# Side-chain preferences of a nanobody against a DUF4258 protein

The starting design is a 112-residue nanobody that sits across the strands and adjoining loops of a DUF4258 domain-containing protein from Planctomycetota. All structures and effects on binding described here are computed estimates, and none has been measured.

Target sequence: MPWYEFVWNDEIVNHLAEHGVTQDEFEDVLTNGDPDMAAQSRSSDRLIQFGETAEGRRLACVYEMIDDITVLPTTAYDID

Starting nanobody: EVQLVESGGGLVQAGGSLRLSCVASGITIGNSAMAWYRQPPGNERDWVATIIEDLIMYADSVKGRFTVSRDNAKNTLYLQMNSLEPEDTATYYCWDWNRLIWGQGTLVTVSS

A model of the two together, with the target as the first chain:
Amino acid sequence: MPWYEFVWNDEIVNHLAEHGVTQDEFEDVLTNGDPDMAAQSRSSDRLIQFGETAEGRRLACVYEMIDDITVLPTTAYDID
Amino acid sequence: EVQLVESGGGLVQAGGSLRLSCVASGITIGNSAMAWYRQPPGNERDWVATIIEDLIMYADSVKGRFTVSRDNAKNTLYLQMNSLEPEDTATYYCWDWNRLIWGQGTLVTVSS
Repeated sequence: MPWYEFVWNDEIVNHLAEHGVTQDEFEDVLTNGDPDMAAQSRSSDRLIQFGETAEGRRLACVYEMIDDITVLPTTAYDID
Repeated sequence: EVQLVESGGGLVQAGGSLRLSCVASGITIGNSAMAWYRQPPGNERDWVATIIEDLIMYADSVKGRFTVSRDNAKNTLYLQMNSLEPEDTATYYCWDWNRLIWGQGTLVTVSS
């Protein structure tokens, strides 16, 4: 099971909260999401992982990879 | 009945352009998270582009050549394909993430 390291600060946490998304939900989607349900752009370094939280919420989680294991969350959308 | 219907596919020479349309009926696509996928002959379905609100992302293989747009008045998602290459030959599908529905597909054939 791959382990990600997430870079969280108050600004990112508050931004996700404006979308009604918690840190745990974001991390859950990235850790447990189906890799075939992802979108990636190398030119912007942004990636999207689609997935479902334990409570059945469907999210699109937008992030960047700083290195091979370090995730910088940027935003998320509820797509239910 | 809720459905997505793609159109605009056809035969085109390399370097040419096509615009695909995905018309939604029975629903308003509004600000739905939507995507274009394609299935090359004999291969699996590949991601092409996604649009969520004001975020648009493209697969590296099509970036700079393909443009996604949406016309909510016509309830239609578009894929403008420029500088087409033979490797773009595929059946193109639109997908609605919010409703988990596929269109029927439209075939694009790019000849050299």

Residues are numbered sequentially along each chain, without an antibody numbering scheme. The binder's CDR2 covers a hydrophobic patch formed by target I48, F50, V62 and Y77. CDR3 lies against target M37, F50, R58 and I79, while framework residues W47, D60 and K63 meet the target loop from A39 to S43. Each round makes one or two swaps in the incumbent, the best design so far.

## CDR2 and the target's strands

Round 1 swaps L to Y at position 55 and scores below the starting design. In CDR2, L55 rests against target I48 and V62, whereas the tyrosine variant cannot be placed with confidence. A larger ring with a polar tip may fit poorly between these aliphatic side chains.

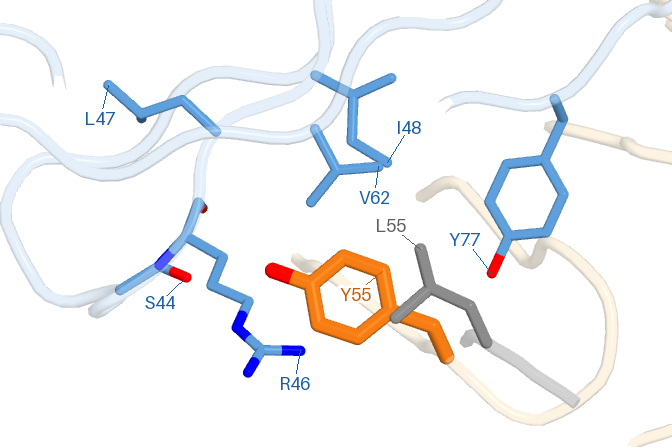
L to Y at position 55, with the old side chain gray, the new one orange, and target residues including I48 and V62 blue. Here and below, any dashes link polar atoms that lie close in one sampled model; the description keeps to bonds found in a majority of the models.

Round 2 combines E to N at position 53 with D to N at position 54, and the modelled interface deteriorates. Binder E53 lies against target Y77, while D54 has no consistent partner. With both charges removed, no reliable arrangement emerges, and the original contacts do not explain why.

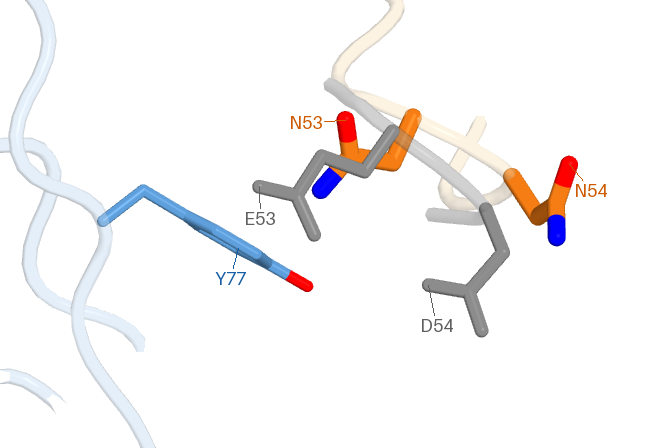
E to N at position 53 and D to N at position 54, with target Y77.

Round 3 pairs E to F at position 53 with M to V at position 57, which is predicted to be advantageous. F53 keeps the contact with target Y77, plausibly a better partner for a ring than for a carboxylate. V57 retains target I48 but trades Q40, S41 and R46 for A39. Nearby, binder A33 and T50 replace I52 against target F50, and T50 also reaches A39. Both swaps are carried forward, though this round cannot separate their contributions.

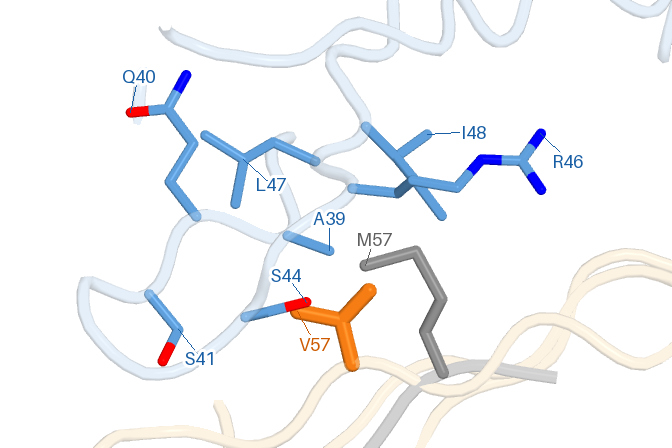
M to V at position 57, with target A39, Q40, S41, R46 and I48.

## The CDRs around target F50 and Y77

Round 4 swaps A to I at position 33 and F to T at position 53, scoring far below the incumbent. A33, in CDR1, touches target F50, and binder F53 meets target Y77. The variant has no dependable placement; isoleucine may crowd the first site, or threonine may cover too little of the second.

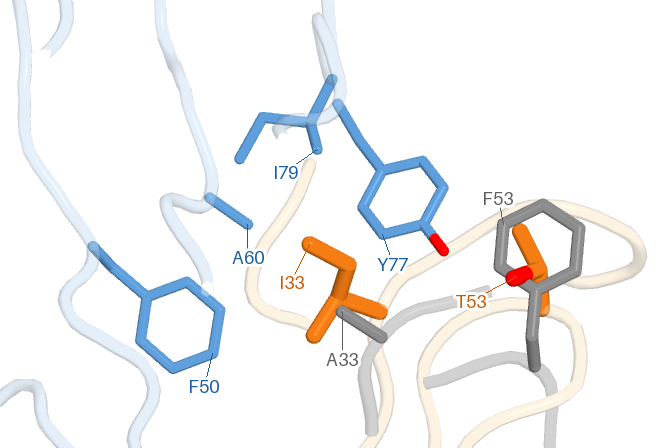
A to I at position 33 and F to T at position 53, with target F50 and Y77.

In round 5, F to L at position 53 and L to Y at position 100 are predicted to be severely damaging. The original residues contact target Y77 and R58 respectively, but the new complex is too uncertain to interpret. Either the lost ring in CDR2 or the added bulk in CDR3 could be responsible.

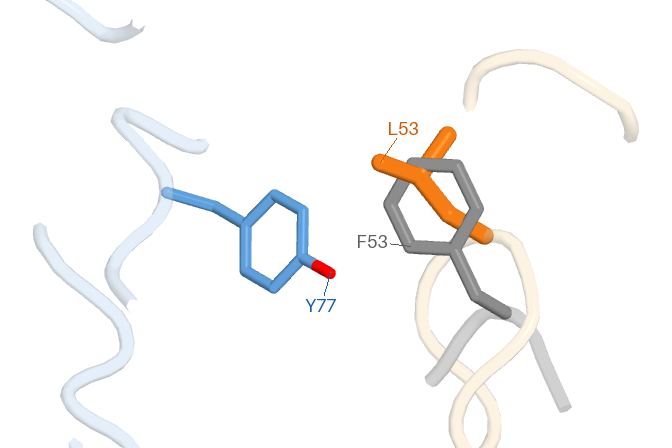
F to L at position 53, beside target Y77.

Round 6 swaps W to Y at position 97, and the modelled interface improves. Like tryptophan, this CDR3 tyrosine lies against target M37 and F50 and makes a backbone hydrogen bond to R58. Binder Y37 gains a hydrogen bond to the target's D36 backbone and binder W95 reaches M37, although binder D60 loses its bond to target S41. The smaller ring may let its neighbours settle closer. Y97 joins the incumbent.

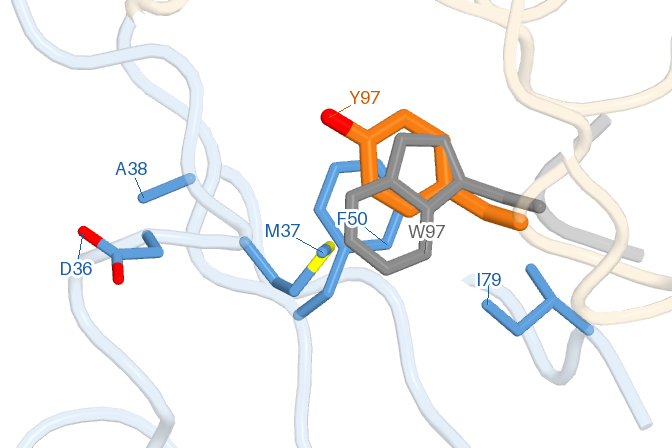
W to Y at position 97, with target D36, M37 and F50.

Round 7, V to T at position 57, scores far below the incumbent. The nanobody adopts a different pose, with threonine against target F50 instead of valine's partners, A39 and I48. Since the two side chains are similar in shape, the likely cause is a hydroxyl introduced into a nonpolar contact.

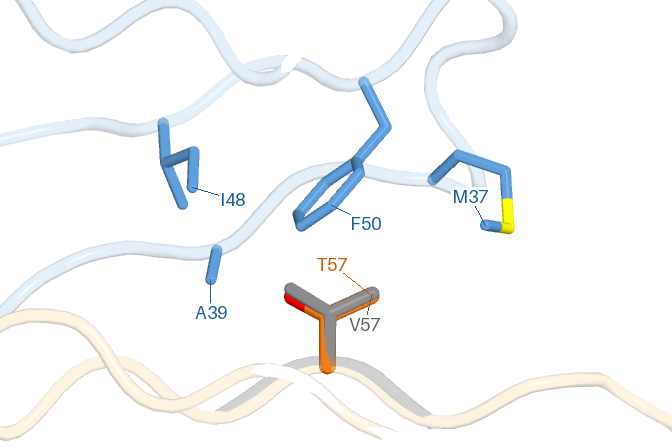
V to T at position 57, with the old binder laid onto the new pose near target A39, I48 and F50.

## CDR2 and CDR3 along target Y77 and I79

Round 8 introduces F to R at position 53 and N to D at position 98, and the modelled interface deteriorates sharply. In CDR3, N98 bonds through its backbone to target R58, and both touches I79 and hydrogen-bonds to its backbone. The variant cannot be positioned reliably. Aspartate lacks asparagine's side-chain hydrogen-bond donor, and arginine replaces the ring beside target Y77; either could matter.

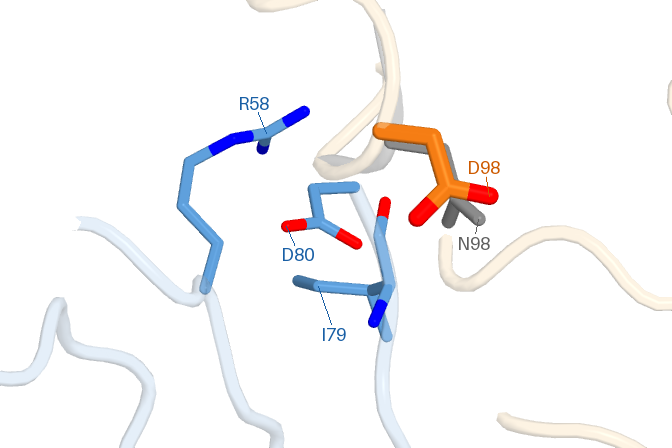
N to D at position 98, with the variant laid onto the earlier pose near target R58, I79 and D80.

Round 9 tries F to L at position 53 with N to L at position 98, a pair predicted to be highly damaging. No trustworthy complex results. The leucines remove an aromatic partner for target Y77 and an amide near target I79, suggesting that hydrophobicity alone is insufficient at one or both sites.

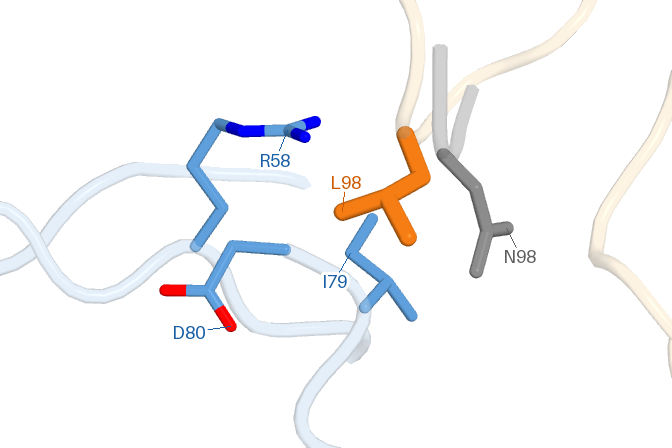
N to L at position 98, with the variant laid onto the earlier pose near target R58, I79 and D80.

Round 10 swaps I to L at position 52 and W to F at position 95, and scores above the incumbent. Where I52 touches only target Y77, L52 also reaches I48 and A60. In CDR3, F95 preserves the contact with target M37 using a smaller ring. Leucine's branching may suit the strand surface better, but neither swap is tested alone. Both are kept.

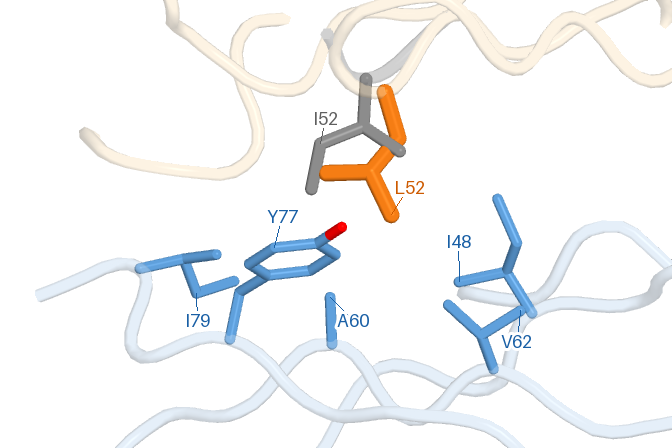
I to L at position 52, with target I48, A60 and Y77.

## The hydrophobic centre and its rim

With L to D at position 55 and Y to L at position 97, round 11 scores far below the incumbent. L55 lies against target R46, I48 and V62, and Y97 against target M37 and F50; their replacements have no credible placement. Burying a charge or losing the broad aromatic face could each be costly.

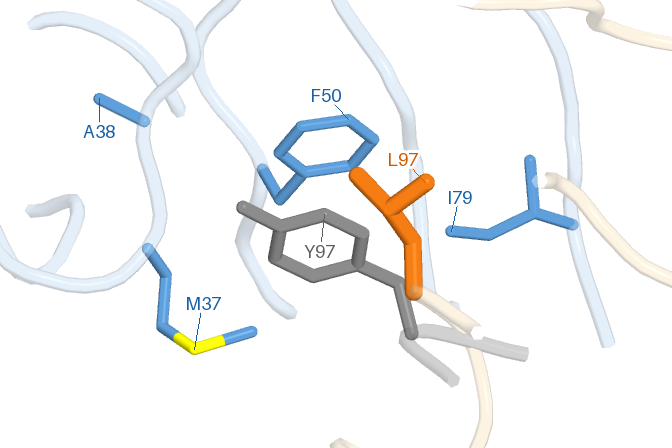
Y to L at position 97, with target M37 and F50.

Round 12 combines L to F at position 52 with N to I at position 98, and the modelled interface deteriorates greatly. F52 keeps leucine's partners, yet binder V57 loses target I48, perhaps displaced by the added bulk. I98 retains the backbone bond to target R58 and still touches I79, but the hydrogen bond to the I79 backbone disappears.

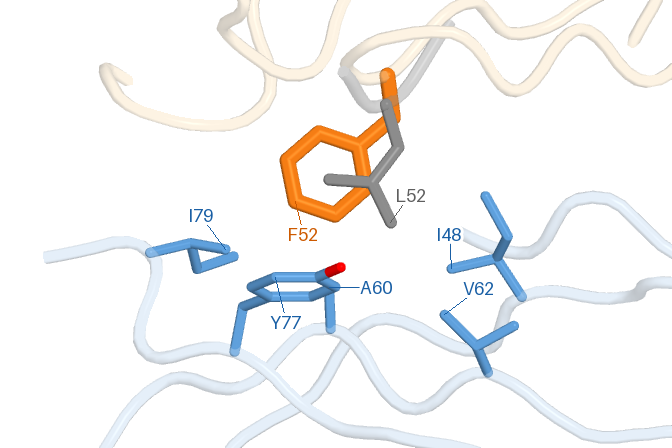
L to F at position 52, with target I48, A60 and Y77.

In round 13, T to L at position 50 and F to L at position 53 are predicted to be strongly damaging. Binder L50 adds target I48 to threonine's partners, A39 and F50, and L53 still meets Y77. Although binder D60 regains its bond to S41, binder W47, L52 and V57 lose target Q40, A60 and I48 respectively. The larger residue at 50 may push its neighbours off the surface.

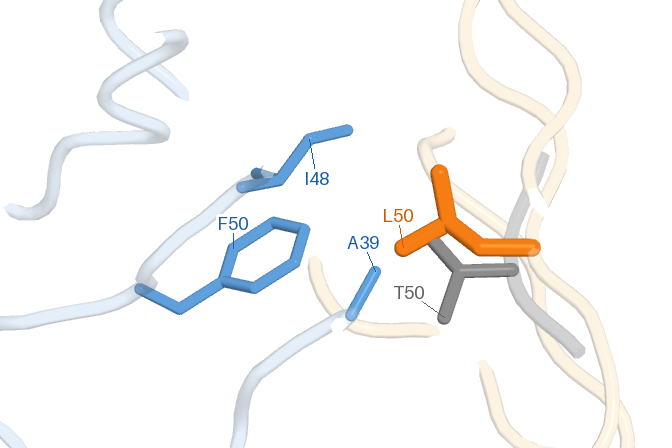
T to L at position 50, with target A39, I48 and F50.

Round 14 swaps F to K at position 53 and Y to W at position 97, scoring far below the incumbent. Both positions keep their partners, and the framework gains hydrogen bonds to target S41 and S43. However, binder L52 leaves target A60, D60 no longer nestles against S41, and N98 loses its bond to the I79 backbone. The cost may therefore lie partly in disturbed neighbours.

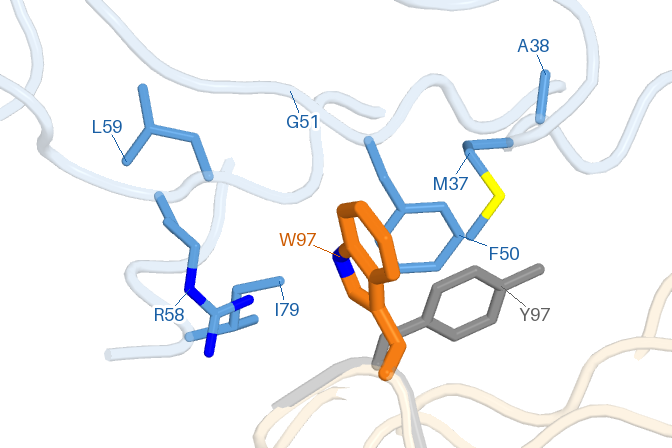
Y to W at position 97, with target M37, F50, R58 and I79.

Round 15 makes the single swap V to M at position 57, and the modelled interface deteriorates. Methionine keeps target A39 and I48 and extends to R46 and L47, while contacts appear elsewhere with target D36, M37 and S43. Yet binder Y58 loses its backbone bond to target S41, D60 its packing against R42, and K63 its bond to the S43 backbone. The longer side chain seems to unsettle the fit along this loop.

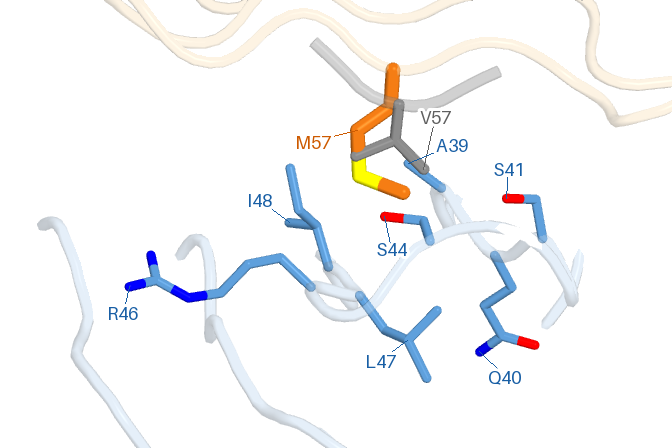
V to M at position 57, with target A39, R46, L47 and I48.

Round 16 pairs Y to S at position 58 with Y to I at position 97 and is predicted to be very damaging. In CDR2, S58 preserves the backbone bond to target S41. I97 keeps target F50 and R58 but no longer reaches M37, and binder L52 and D60 lose packing against target A60 and S41 respectively. Removing either ring could contribute.

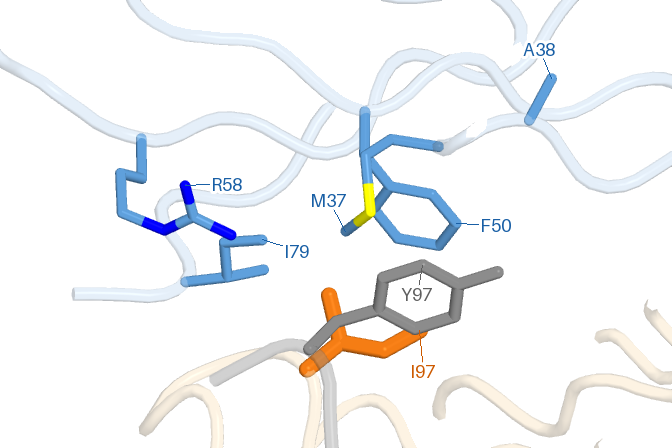
Y to I at position 97, with target M37, F50 and R58.

Round 17, L to E at position 55 with N to D at position 98, scores far below the incumbent. The variant's position on the target is unresolved. Carboxylates are plausibly poor substitutes for leucine against target I48 and V62, and for an amide near the target's I79 backbone and acidic D80.

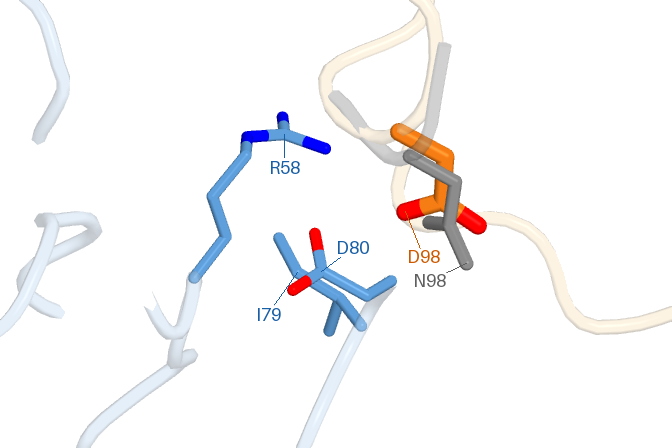
N to D at position 98, with target R58, I79 and D80.

## The interface as a whole

The best design is the incumbent from round 10, which scores far above the start and has a confidently predicted interface. It carries I to L at position 52, E to F at position 53, M to V at position 57, W to F at position 95 and W to Y at position 97.

Final nanobody: EVQLVESGGGLVQAGGSLRLSCVASGITIGNSAMAWYRQPPGNERDWVATILFDLIVYADSVKGRFTVSRDNAKNTLYLQMNSLEPEDTATYYCFDYNRLIWGQGTLVTVSS

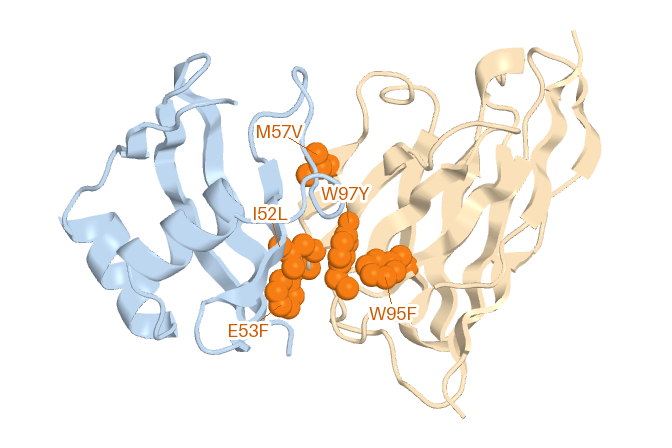
The final complex, with the target pale blue, the binder pale orange and side chains that differ from the start as orange spheres.

The predictions favor a closely fitted, nonpolar CDR2 over the target's strands: leucines at 52 and 55 around target I48, A60 and V62, phenylalanine at 53 against Y77, and compact valine at 57 against A39 and I48. In CDR3 they favor F95 beside target M37, Y97 spanning M37 and F50, and the N98 amide by the I79 backbone. Binder Y37, Y58, D60 and K63 add hydrogen bonds along the target loop from D36 to S43. The evidence is clearest at 55, 57 and 97, where swaps occur singly; the other side-chain preferences rest on pairs.

The same predictions argue against a hydroxyl or a longer side chain at 57, tyrosine at 55 and tryptophan at 97. More tentatively, they disfavor acids at 55 and 98, aliphatic residues at 98, loss of the rings at 53 and 97, and extra bulk at 33, 50 or 52. Against this target, they prefer a side chain that leaves its neighbours seated to one that merely reaches further.